The target was the Piscirickettsia UPF0125 protein KU39_2879, or a domain of it: MNVEVVYGASTDEQELIKLDLENSQTTVLMALEQSGVLVKHQLAADTLECGVWNRQVKLDHLLQEGDRVEIYRALLIDPKEARRLRAAKWQC

The starting binder was a nanobody: QLQLVESGGGLVQAGGSMRLSCAASGSIFGLLMGWHRQAPGKQRELVAMISGGSANYDDSVKGRFTISRDNTKNTVYLQMNSLKVEDTAVYYCARIQGKPPGDNYWGQGTQVTVSS

The site was a mostly helical stretch of the target, from Leu29 to Thr47, with both chains numbered sequentially. In the binder's CDR1, Phe29 rested against target Leu29, and Leu32 against target Gln42, Leu43 and Ala44. In CDR2, Met49, Ser51 and Asn56 together covered target Leu38, Val39 and Gln42, while Gly52 and Ser54 hydrogen-bonded to target Glu33. Arg95 of CDR3 formed a salt bridge with target Asp46. All structures were computer models, and effects on binding were predicted from them rather than measured.

The first design, Q97V/G102E/D103E, had higher predicted affinity than the start and became the current lead. Within CDR3, Val97 grazed target Ala44 and Thr47 as glutamine had, position 102 still made no lasting contact, and Glu103 just reached target Ile77. The backbone of binder Gly98 gained a hydrogen bond to target Gln42. This suggested a better-seated loop, although no single substitution could be credited.

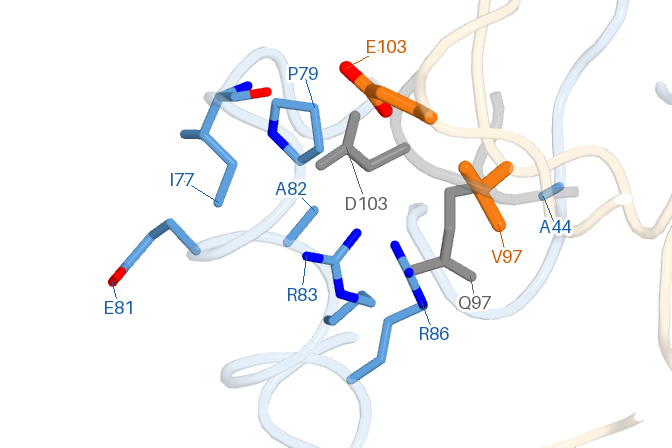
Q97V and D103E are shown near target Ala44, Ile77, Arg83 and Arg86, with old side chains gray, new ones orange and target residues blue. The close-ups each come from a single predicted structure, whose polar contacts are dashed; a bond that most other predictions lack is treated as absent in the text.

L32F was predicted to be severely damaging. Leucine had fitted against target Gln42, Leu43 and Ala44, whereas the variant could not be placed reliably on the target. A larger, rigid ring probably did not fit there.

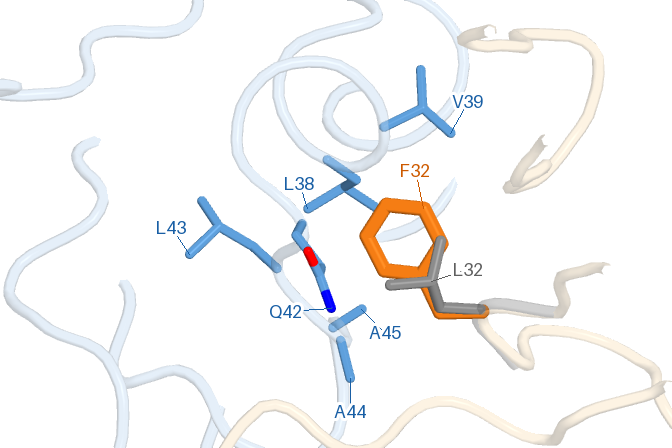
L32F is overlaid on the earlier pose beside target Gln42, Leu43 and Ala44.

S54Y was predicted to diminish binding. Tyrosine lay against target Glu33 and Gln34 but gave up serine's hydrogen bond to the Glu33 backbone. Binder Ile96 and Gly98 also lost their contacts with target Gln42. The added surface apparently did not repay these losses.

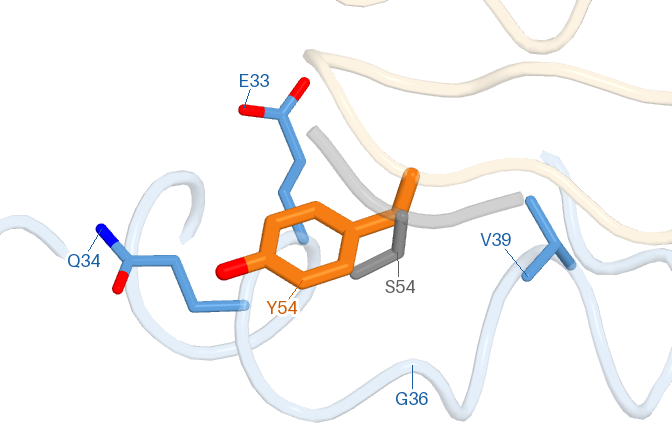
S54Y is shown with target Glu33, Gln34, Gly36 and Val39.

M49A was predicted to be tolerated, with no clear gain, and was not kept. Methionine had spanned target Val39 and Gln42, while alanine only brushed Val39, and binder Ile96 and Gly98 again let go of Gln42. Binder Leu32 picked up contact with target Val39, which may have compensated.

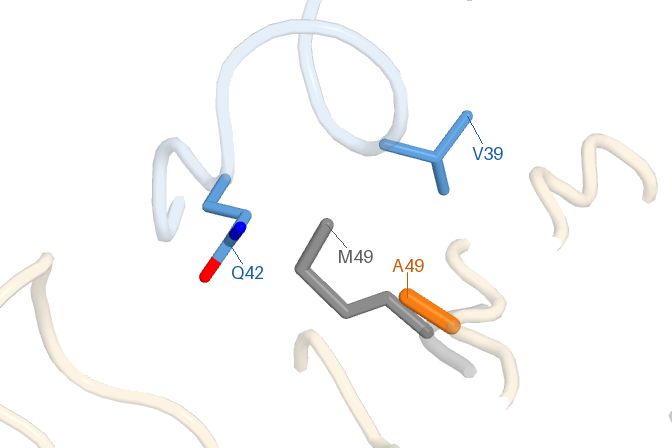
M49A is shown beside target Val39 and Gln42.

With G30P/N56E/I96L, predicted affinity was far lower, and no credible complex emerged. In the lead, binder Gly30 skimmed target Leu29, Glu33 and Ala45, Asn56 met target Val39, and Ile96 met target Gln42. Proline could have strained CDR1, or glutamate could have been unwelcome beside a nonpolar side chain, but the effects could not be separated.

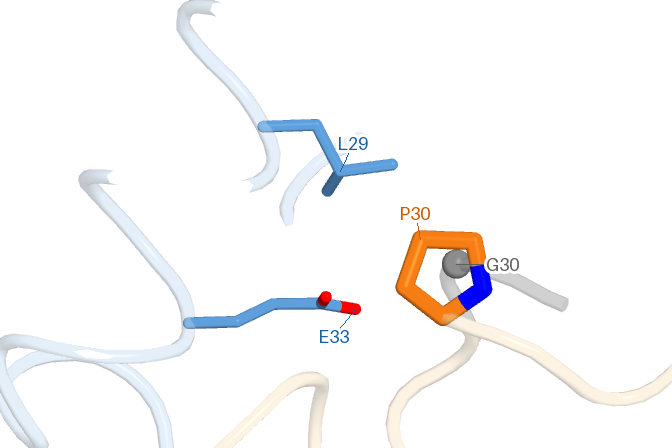
G30P is overlaid on the earlier pose near target Leu29 and Glu33.

Y105W left predicted affinity essentially unchanged, and tyrosine was retained. Although the binder shifted on the target, neither aromatic residue held a steady contact from this CDR3 position, consistent with a peripheral role.

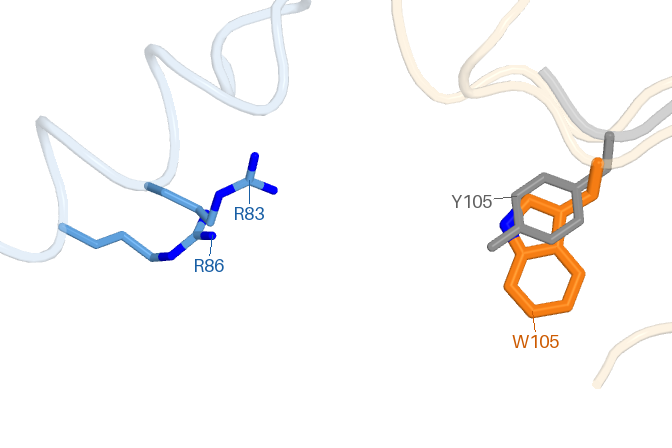
Y105W is shown with target Arg83 and Arg86.

A55G/V97A/Y105R was predicted to diminish binding greatly and left the binding mode uncertain. The replaced residues had touched little: Ala55 brushed target Val39, Val97 brushed target Ala44 and Thr47, and Tyr105 had no stable partner. These contacts did not explain so large a loss, which might have reflected altered loop shape or added positive charge.

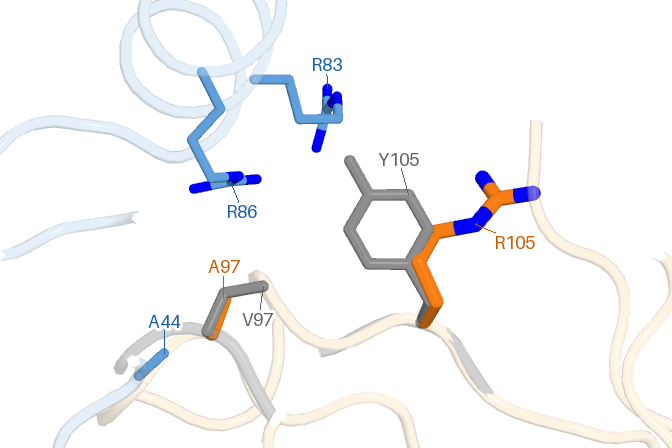
V97A and Y105R are overlaid on the earlier pose with target Ala44, Arg83 and Arg86.

N56D lowered predicted affinity sharply. Asparagine in CDR2 had lain against target Val39, and the aspartate variant found no dependable placement. Because the two side chains are nearly the same size, the likely cost was removing water from a charge beside a hydrophobic residue. The earlier design containing N56E fitted this reading.

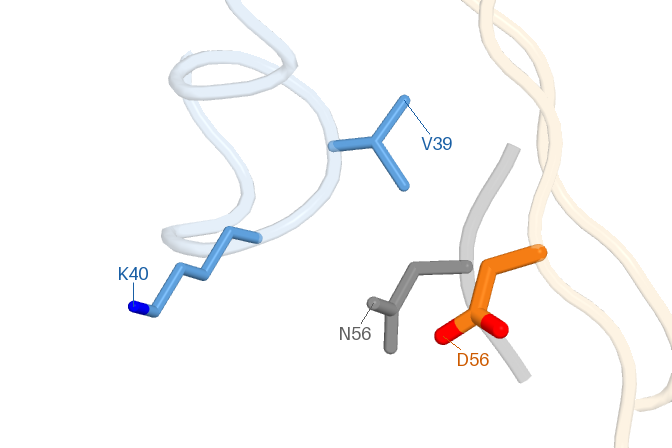
N56D is shown near target Val39 and Lys40.

K99A was predicted to be highly damaging. This CDR3 lysine had made only glancing contact with target Gln42, yet without it the complex was poorly defined. Its charge or long side chain may have helped position the loop, but the contact alone did not account for the result.

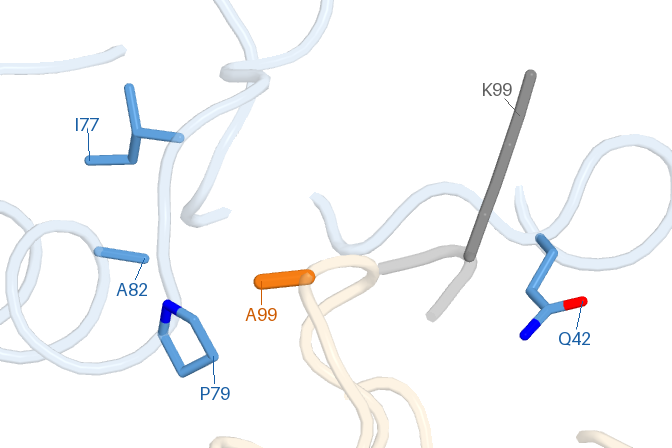
K99A is overlaid on the earlier pose with target Gln42, Ile77, Pro79 and Ala82.

F29Y was predicted to boost binding and was carried into the current lead. Tyrosine preserved the aromatic contact with target Leu29, and binder Ser51 gained a hydrogen bond to target Glu33. The new hydroxyl had no evident partner of its own, so the benefit may have come from a subtle reseating of the neighboring loops.

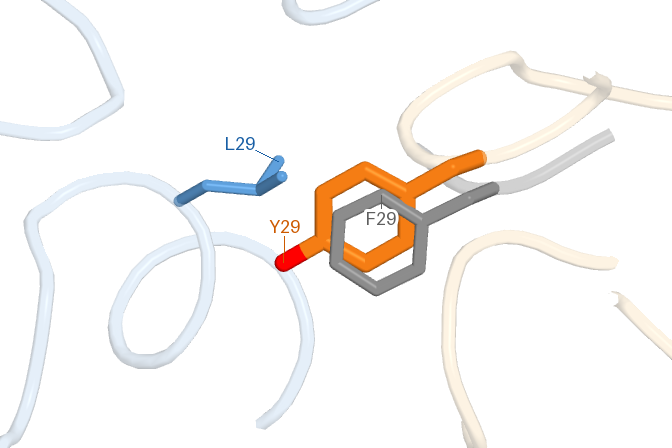
F29Y is shown against target Leu29.

For G52R, predicted affinity was much lower. The glycine backbone had hydrogen-bonded to target Glu33, and with arginine no convincing arrangement was found. Arginine can pair with glutamate, but this close approach of CDR2 probably required glycine's small size or backbone freedom.

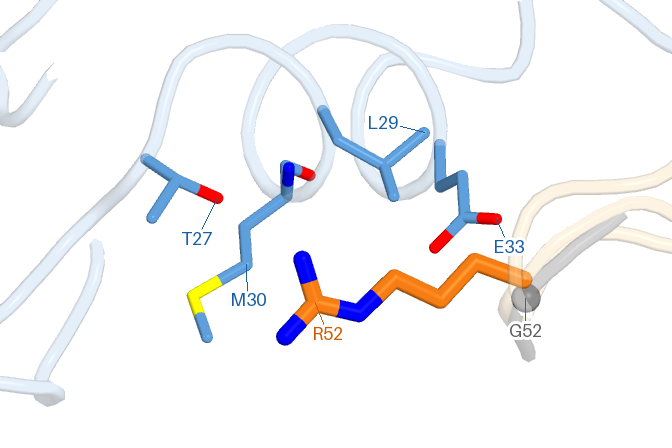
G52R is overlaid on the earlier pose near target Thr27, Leu29, Met30 and Glu33.

E103D, which restored the starting residue, was predicted to be advantageous, and this design became the current lead. Glu103 no longer had a steady target contact in the preceding lead, and Asp103 made none, so the contacts offered no explanation. The result did suggest that the first design's gain had come from Q97V, G102E or both.

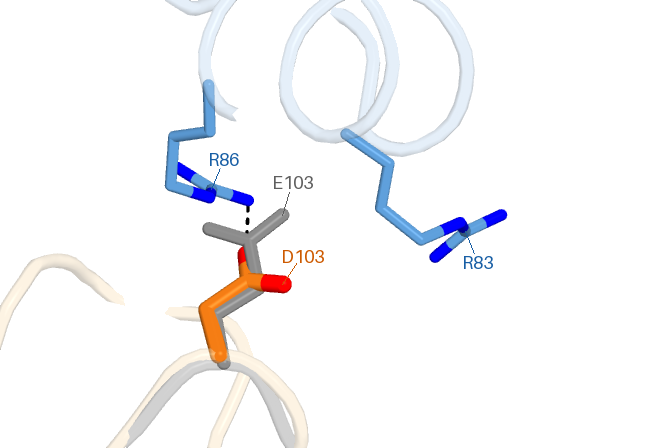
E103D is shown with target Arg83 and Arg86, the old binder overlaid on the new pose.

S51H/I96Y/D103A was predicted to weaken binding severely, and the variant could not be positioned with confidence. Binder Ser51 had bonded to target Glu33 while nestling against Leu38, Ile96 had leaned on target Gln42, and Asp103 had lacked a partner. Crowding by either new ring was plausible, though no substitution could be blamed individually.

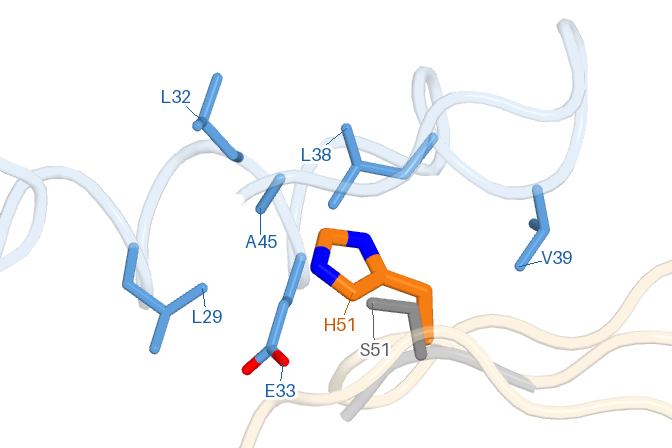
S51H is overlaid on the earlier pose among target Leu29, Glu33, Leu38 and Val39.

Y29L brought a large fall in predicted affinity. Tyrosine, like phenylalanine before it, had covered target Leu29, but the binder's new leucine made no sustained contact. Hydrophobicity alone was seemingly insufficient without the reach and flat face of a ring.

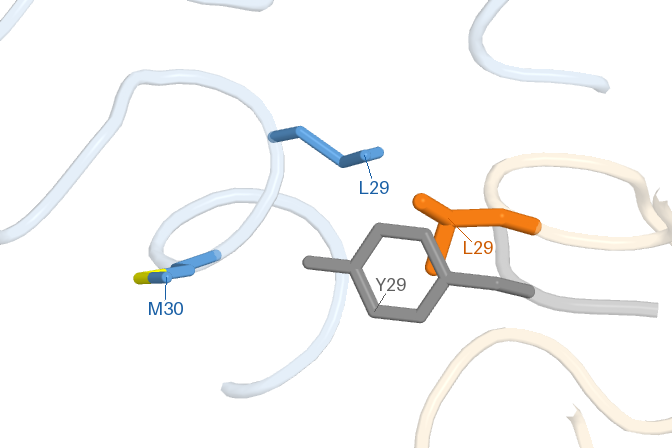
Y29L is shown beside target Leu29 and Met30.

G30F was predicted to be very damaging. Glycine had sat just within reach of target Leu29, Glu33 and Ala45, and phenylalanine yielded no trustworthy complex. As with the design containing G30P, this part of CDR1 may have needed a small, flexible residue.

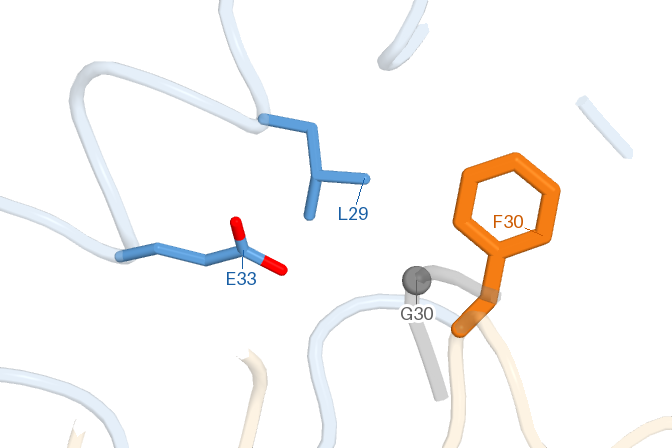
G30F is shown near target Leu29 and Glu33.

Predicted affinity was also far lower with L32M. No reliable arrangement replaced leucine's contacts with target Gln42, Leu43 and Ala44. Since flexible methionine and aromatic phenylalanine both fared badly, the surface appeared to select for leucine's branched shape.

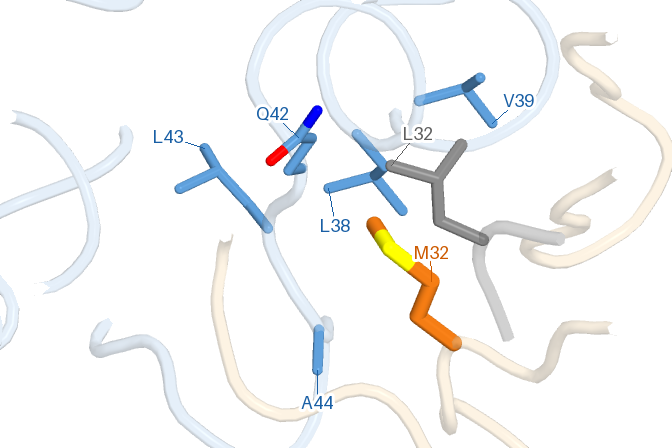
L32M is shown with target Leu38, Val39, Gln42, Leu43 and Ala44.

G52K was predicted to diminish binding steeply. Where glycine had offered its backbone to target Glu33, lysine left the binder without a well-defined placement. Like arginine, it suggested that complementary charge could not make up for the loss of glycine.

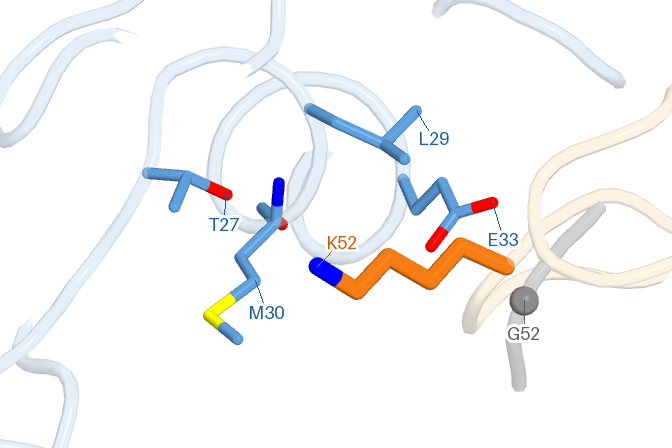
G52K is overlaid on the earlier pose near target Thr27, Leu29, Met30 and Glu33.

The best design overall carried F29Y/Q97V/G102E relative to the start: QLQLVESGGGLVQAGGSMRLSCAASGSIYGLLMGWHRQAPGKQRELVAMISGGSANYDDSVKGRFTISRDNTKNTVYLQMNSLKVEDTAVYYCARIVGKPPEDNYWGQGTQVTVSS

Its predicted affinity was far higher than that of the starting nanobody, and its interface was modelled with moderate confidence.

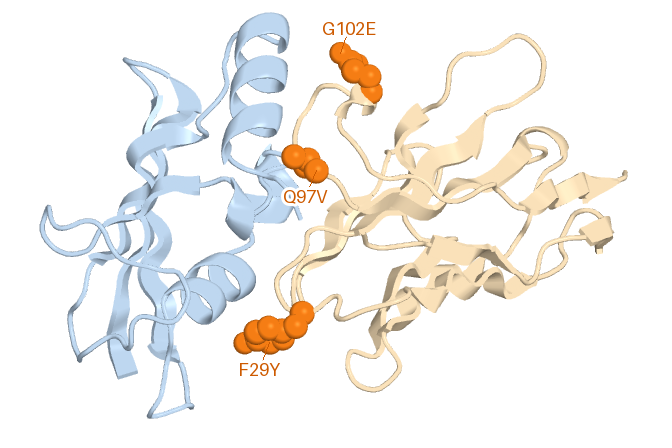
The whole final complex is shown with the target pale blue, the binder pale orange and the side chains of F29Y/Q97V/G102E as orange spheres.

Against this target, the predictions favored closely fitted nonpolar contacts in CDR1: an aromatic ring at position 29, preferably tyrosine, over target Leu29, and leucine at position 32 against target Gln42 to Ala44. In CDR2 they favored small residues, Ser51, Gly52 and Ser54, hydrogen-bonded to target Glu33, with neutral Asn56 against target Val39. In CDR3, Arg95, which was never varied, paired with target Asp46, while Ile96, Lys99 and the Gly98 backbone gathered around target Gln42. Binder Val97 and Glu102 were favored as a pair, and aspartate was preferred to glutamate at position 103.

Alanine at binder position 49 and tryptophan at 105 were predicted to be tolerated. The predictions argued against bulk at positions 30, 52 and 54, negative charge at 56, a differently shaped side chain at 32, and loss of either the ring at 29 or the lysine at 99.